Interviewer: What is the target, and where does the binder sit?

Designer: It is Tis1, an immune protein from Pseudomonas aeruginosa. The site combines helices, strands and loops, with a hydrophobic patch bordered by polar and charged residues. All structures and binding effects here are computed predictions, not experimental findings.

Interviewer: The target sequence is: MAIEKGEAFARRDIYIDYDFEDVTYRWDHRQGTIHVRFYGEAESPEPVEHDNRLFNDALRFGREITREEYETGFPKG

The starting 82-residue minibinder is: SKRRAAEEARAKKFEELVNKWEAILDAFLKKQEEKGLATEEEIQRIEARVNAAKLVLNMGDTVAEQEELAKIVDKVVAEAVQ

Computed backbone of the complex, before any changes:
Amino acid sequence: MAIEKGEAFARRDIYIDYDFEDVTYRWDHRQGTIHVRFYGEAESPEPVEHDNRLFNDALRFGREITREEYETGFPKG
Amino acid sequence: SKRRAAEEARAKKFEELVNKWEAILDAFLKKQEEKGLATEEEIQRIEARVNAAKLVLNMGDTVAEQEELAKIVDKVVAEAVQ
Repeated sequence: MAIEKGEAFARRDIYIDYDFEDVTYRWDHRQGTIHVRFYGEAESPEPVEHDNRLFNDALRFGREITREEYETGFPKG
Repeated sequence: SKRRAAEEARAKKFEELVNKWEAILDAFLKKQEEKGLATEEEIQRIEARVNAAKLVLNMGDTVAEQEELAKIVDKVVAEAVQ
């Protein structure tokens, strides 16, 4: 599923799977922060900057996933 | 090169648009401060909107794509300050 545009980022959290790079992202709309979780790992403690190239590739080419899918995590392949 | 010129134009457009939205949101916060309404929660909400604007704008690879995305962000910013 293509990632929804603009209005959603102001109104709800968004979770992204980018399986070409074995990575997921969480957008926290209340704090305005980006978080990364690589397959097989816990969510990284450091937020991601808006100009991070891998994140921007995930926004453009990734798919939206549910909170449950993100929190479960994906197996390292 | 044409690629470098396009990347520079995109970066300049990104900065121009973000500066515009930051100015609008900062003016709103100053008005809220005058009314005693510039709580930490309100300041965080406005900062989150600046970050959302950057995130959305980064989905555009070209100036033209950024200009289309800017229409969406304009709406989000206008709603944040009403």

Each mutant is compared with its parent sequence, the best binder so far. What does Arg10Ser/Asn58Glu/Ile72Asp do?

Designer: Binder Arg10 lies near target Arg60, Asn58 hydrogen-bonds to target His50 and Arg60, and Ile72 rests against target Lys5 and Gly6. The mutant is predicted to bind more weakly. Glu58 loses the bond to His50's backbone and meets target Asp51, possibly causing repulsion, while Asp72 only grazes Lys5.

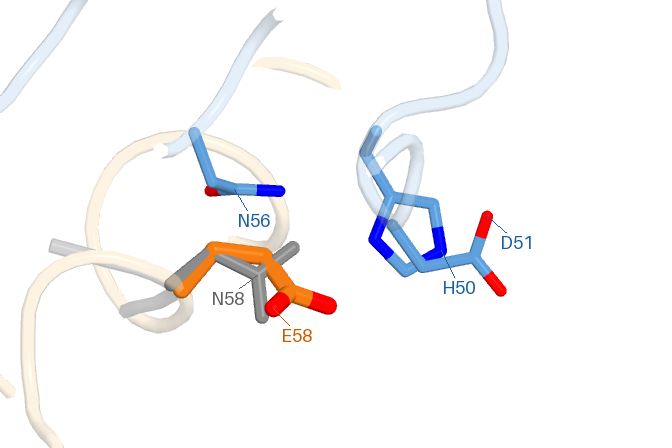
Asn58Glu near target His50, Asp51 and Asn56, with the old side chain gray, the new one orange and target residues blue. The close-ups each come from a single predicted structure, whose polar contacts are dashed; the text counts only contacts that most of the models share.

Interviewer: What about Gln44Lys/Ala53Ile, in helix 2?

Designer: Gln44 brushes target Arg30 and Gln31; Ala53 has no lasting contact. The predicted effect is negative. Neither new residue engages the target, and binder Leu55 and Ile72 lose some packing, perhaps indirectly.

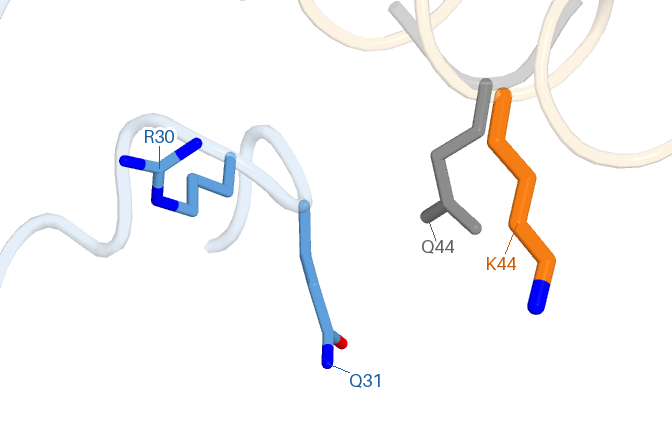
Gln44Lys beside target Arg30 and Gln31.

Interviewer: And Ala52Val/Lys54Asn/Gly60Glu?

Designer: Ala52 sits against target Trp27 and Lys54 against target His50, while the loop residue Gly60 skims target Arg60. The modelled interaction gets far weaker. No reliable binding arrangement emerges, so contacts cannot tell us why.

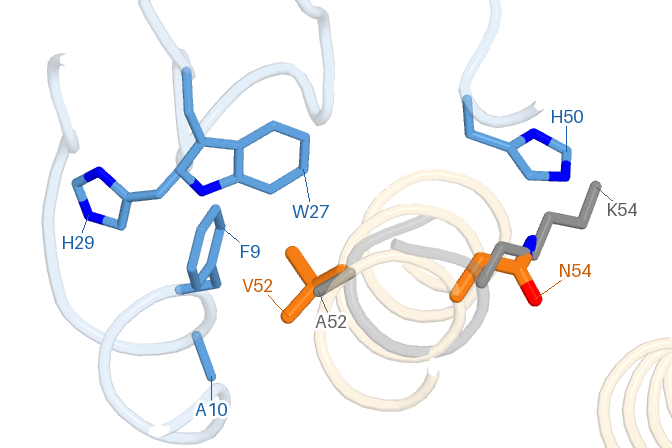
Ala52Val/Lys54Asn with target Phe9, Trp27 and His50.

Interviewer: How does Gln44Lys/Ala78Asp fare?

Designer: Gln44 lightly touches target Arg30 and Gln31; Ala78, in helix 3, has no partner. This pair is expected to hurt. Lys44 keeps those light contacts, but binder Lys75 now approaches target Arg11, so like charges may contribute.

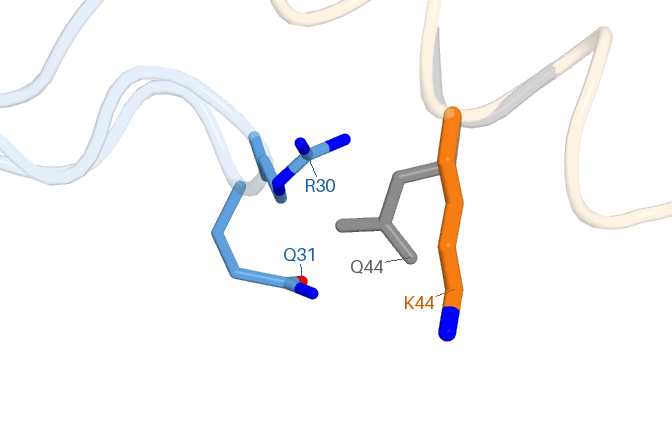
Gln44Lys with target Arg30 and Gln31.

Interviewer: What happens with Gln44Asp/Arg49Leu?

Designer: Besides Gln44, this replaces Arg49, which leans on target Ala10. It is predicted to be deleterious. Asp44 grazes target Arg30, and neither Leu49 nor binder Val76 packs against Ala10, which may explain the decline.

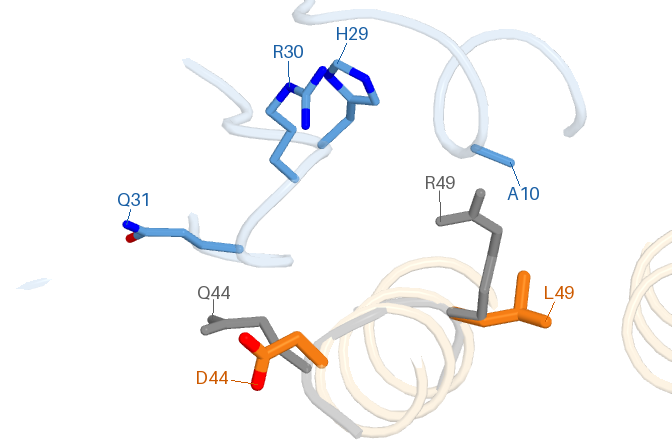
Gln44Asp/Arg49Leu near target Ala10, Arg30 and Gln31.

Interviewer: And Phe14Lys/Lys75Tyr?

Designer: Phe14, in helix 1, packs against target His50, and Lys75, in helix 3, forms a salt bridge with target Glu7. The modelled interaction gets weaker. Both new side chains reach those partners only faintly, so the lost packing and charge pairing are plausible causes.

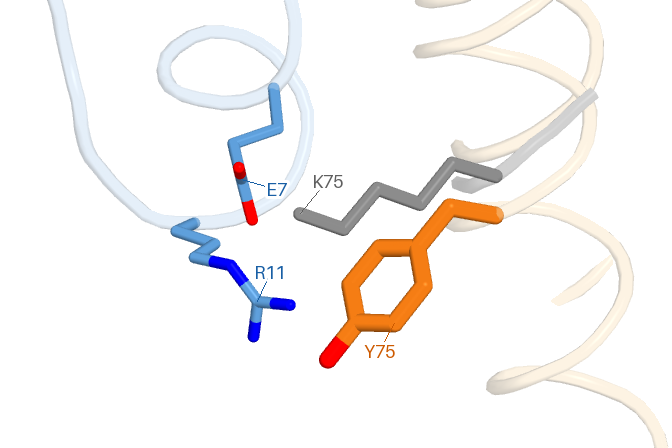
Lys75Tyr beside target Glu7 and Arg11.

Interviewer: What does Ile72Gln/Val76Tyr do in helix 3?

Designer: Ile72 contacts target Lys5 and Gly6, and Val76 contacts target Glu7 and Ala10. The mutant is predicted to be roughly neutral, so the parent sequence stays. Gln72 makes only glancing contacts while Tyr76 retains Ala10, suggesting that this edge tolerates some variation.

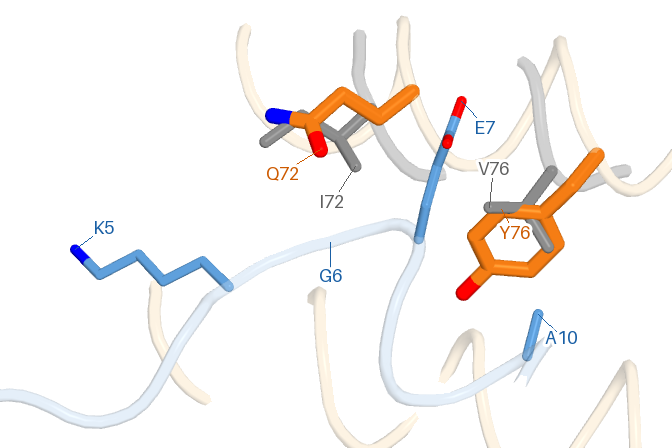
Ile72Gln/Val76Tyr with target Lys5, Gly6, Glu7 and Ala10.

Interviewer: What is the effect of Arg10Glu/Ala52Val?

Designer: Arg10, in helix 1, sits near the like-charged target Arg60, and Ala52, in helix 2, rests on target Trp27. The pair is expected to hurt. Glu10 finds no steady partner, while Val52 touches target Ala10 as well as Trp27. The binder shifts: its Glu22 gains a hydrogen bond to target His50, but its Asn58 loses the bond to that residue's backbone, and its Leu55 and Val56 give up some packing. Branched valine may fit poorly here, though its effect is not isolated.

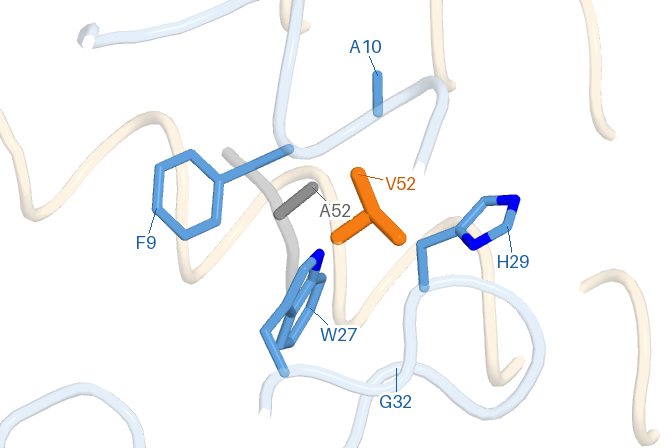
Ala52Val near target Phe9, Ala10 and Trp27.

Interviewer: How about Leu69Lys/Ile72Thr/Val81Ile?

Designer: Of these helix 3 residues, only Ile72 has steady partners, target Lys5 and Gly6. The mutant is predicted to bind more tightly and becomes the parent sequence. Thr72 lies against target Gly6 and Glu7, Lys69 skims target Ile3, and Ile81 has no lasting contact. A small polar threonine may suit this charged edge, though the other replacements could contribute.

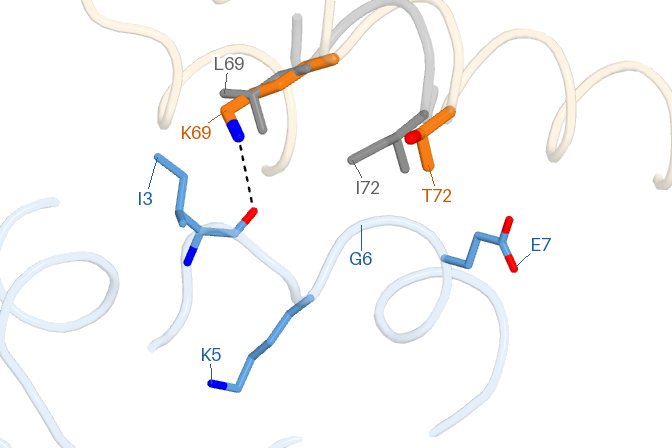
Leu69Lys/Ile72Thr near target Ile3, Lys5, Gly6 and Glu7.

Interviewer: And Ala23Pro/Ala52Tyr?

Designer: Ala23, in helix 1, has no target partner; in this parent sequence Ala52 touches target Phe9 and Trp27. The predicted effect is positive, and both replacements carry forward. Tyr52 spreads across target Gly6, Phe9 and Ala10 and hydrogen-bonds to Gly6's backbone. A ring that covers nonpolar surface while offering a hydroxyl is a plausible benefit, although Pro23 could act indirectly.

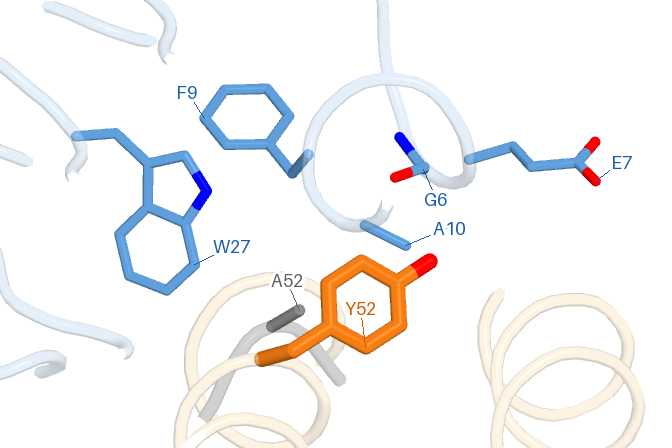
Ala52Tyr among target Gly6, Phe9, Ala10 and Trp27.

Interviewer: What comes of Ala5Glu/Lys69Leu?

Designer: Ala5, in helix 1, is off the interface, and Lys69 brushes target Lys5. The pair is expected to help and is kept, restoring the original leucine. Glu5 finds no partner and Leu69 still only brushes target Lys5, so contacts do not explain the gain. Less repulsion near that lysine is one possibility.

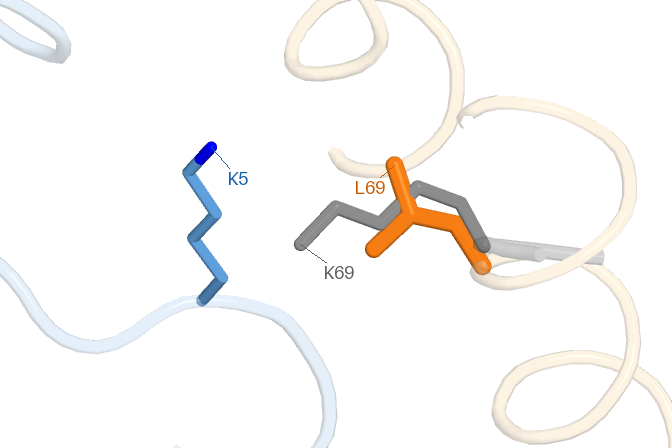
Lys69Leu beside target Lys5.

Interviewer: What about Arg10Trp/Asn58Ser?

Designer: Binder Arg10 is near target Arg60, and Asn58 hydrogen-bonds to that arginine and to target His50's side chain and backbone. This is predicted to be strongly deleterious. Trp10 has no steady partner. Ser58 keeps the Arg60 bond but trades His50 for target Asn56, probably because serine is too short to reproduce the amide's bonds.

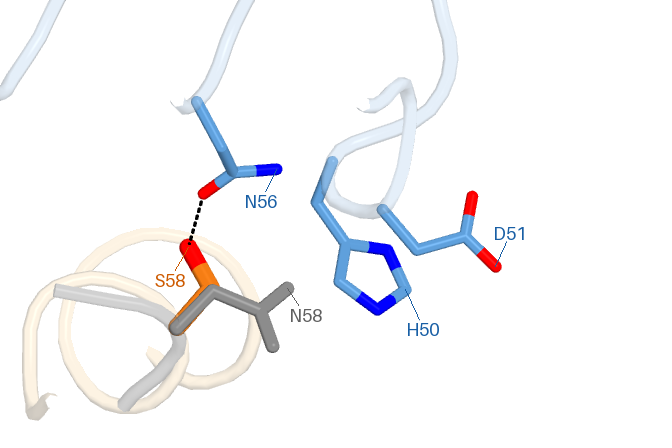
Asn58Ser with target His50, Asp51 and Asn56.

Interviewer: And Lys54Asn/Met59Glu/Val76Gln?

Designer: Lys54 rests on target His50, Met59 on target Lys5, Phe9 and Leu59, and Val76 on target Ala10. The mutant is predicted to bind far more weakly. It has no dependable placement to inspect, but putting glutamate's charge on the hydrophobic patch could be costly.

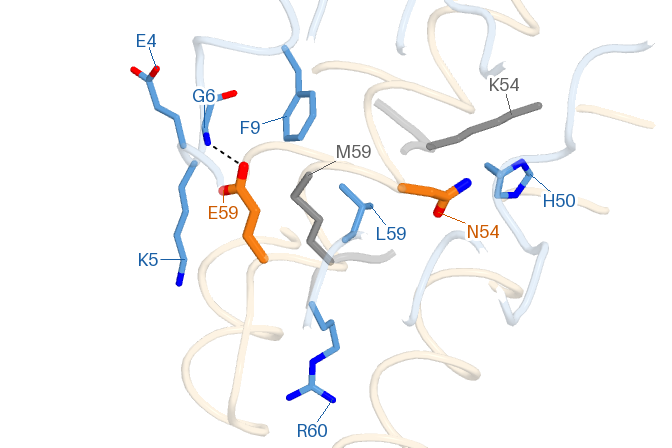
Lys54Asn/Met59Glu near target Phe9, His50, Leu59 and Arg60.

Interviewer: How does Ala48Tyr/Val56Thr fare?

Designer: From helix 2, Ala48 meets target Gln31 and Val56 meets target Gly6. The predicted effect is strongly negative. The complex is too uncertain to read contacts from; crowding by tyrosine or added polarity from threonine might be responsible.

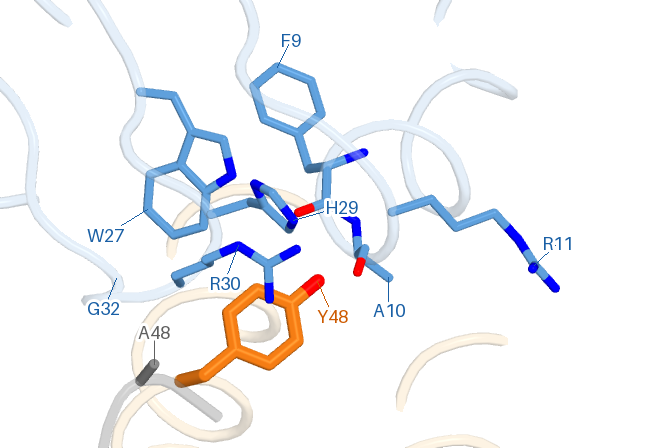
Ala48Tyr among target Trp27, His29, Arg30 and Gly32.

Interviewer: And Gln44Lys/Tyr52Trp?

Designer: Gln44 now packs against target Gln31, and Tyr52 covers target Gly6, Phe9 and Ala10. These replacements are expected to hurt. Trp52 keeps the tyrosine's contacts and adds target Trp27, but Lys44 leaves Gln31 and binder Val76 leaves Ala10. Every mutant carrying Gln44Lys is predicted to be weaker, so tryptophan may not be at fault.

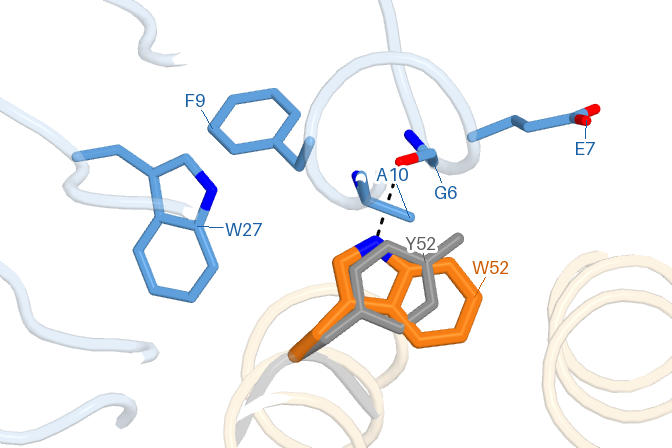
Tyr52Trp with target Gly6, Phe9, Ala10 and Trp27.

Interviewer: Which design is best overall?

Designer: The one carrying Ala5Glu/Ala23Pro/Ala52Tyr/Ile72Thr/Val81Ile. It is predicted to bind far more tightly than the start, with a confidently modelled interface.

Its sequence is: SKRREAEEARAKKFEELVNKWEPILDAFLKKQEEKGLATEEEIQRIEARVNYAKLVLNMGDTVAEQEELAKTVDKVVAEAIQ

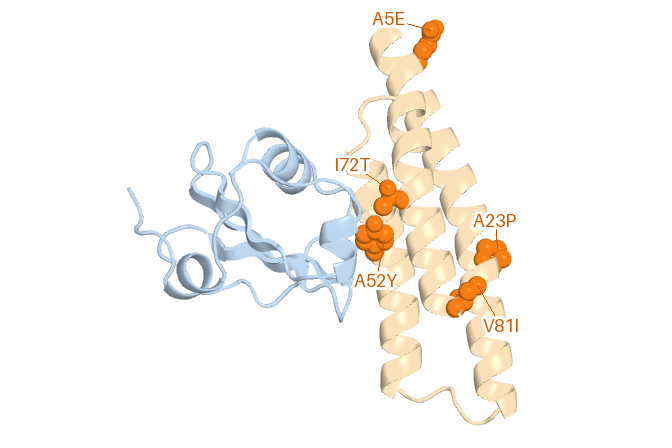
The final complex, with the target pale blue, the binder pale orange and side chains that differ from the start as orange spheres.

Interviewer: What does this target want from a binder?

Designer: The predictions favor a hydrophobic center on binder helix 2: Leu55 against target Phe9, Trp27, Ile34 and Phe55, Met59 against target Phe9 and Leu59, and an aromatic residue at 52 that can hydrogen-bond to target Gly6.

Around it, they favor amides at binder 51 and 58, bonding to target Gly32 and His50 respectively, with binder Phe14 and Lys54 also packing against that histidine. At the rim, binder Asp61, Lys75 and Glu79 pair with target Arg60, Glu7 and Arg11, binder Arg49 bonds to the backbone of target Ala10, and threonine appears to suit binder position 72.

Because replacements come in groups, the cautions are inferences. The predictions disfavor lysine at binder 44, bulk at 48, valine at 52, asparagine at 54, polarity at 56, charge at 59, and giving up Asn58.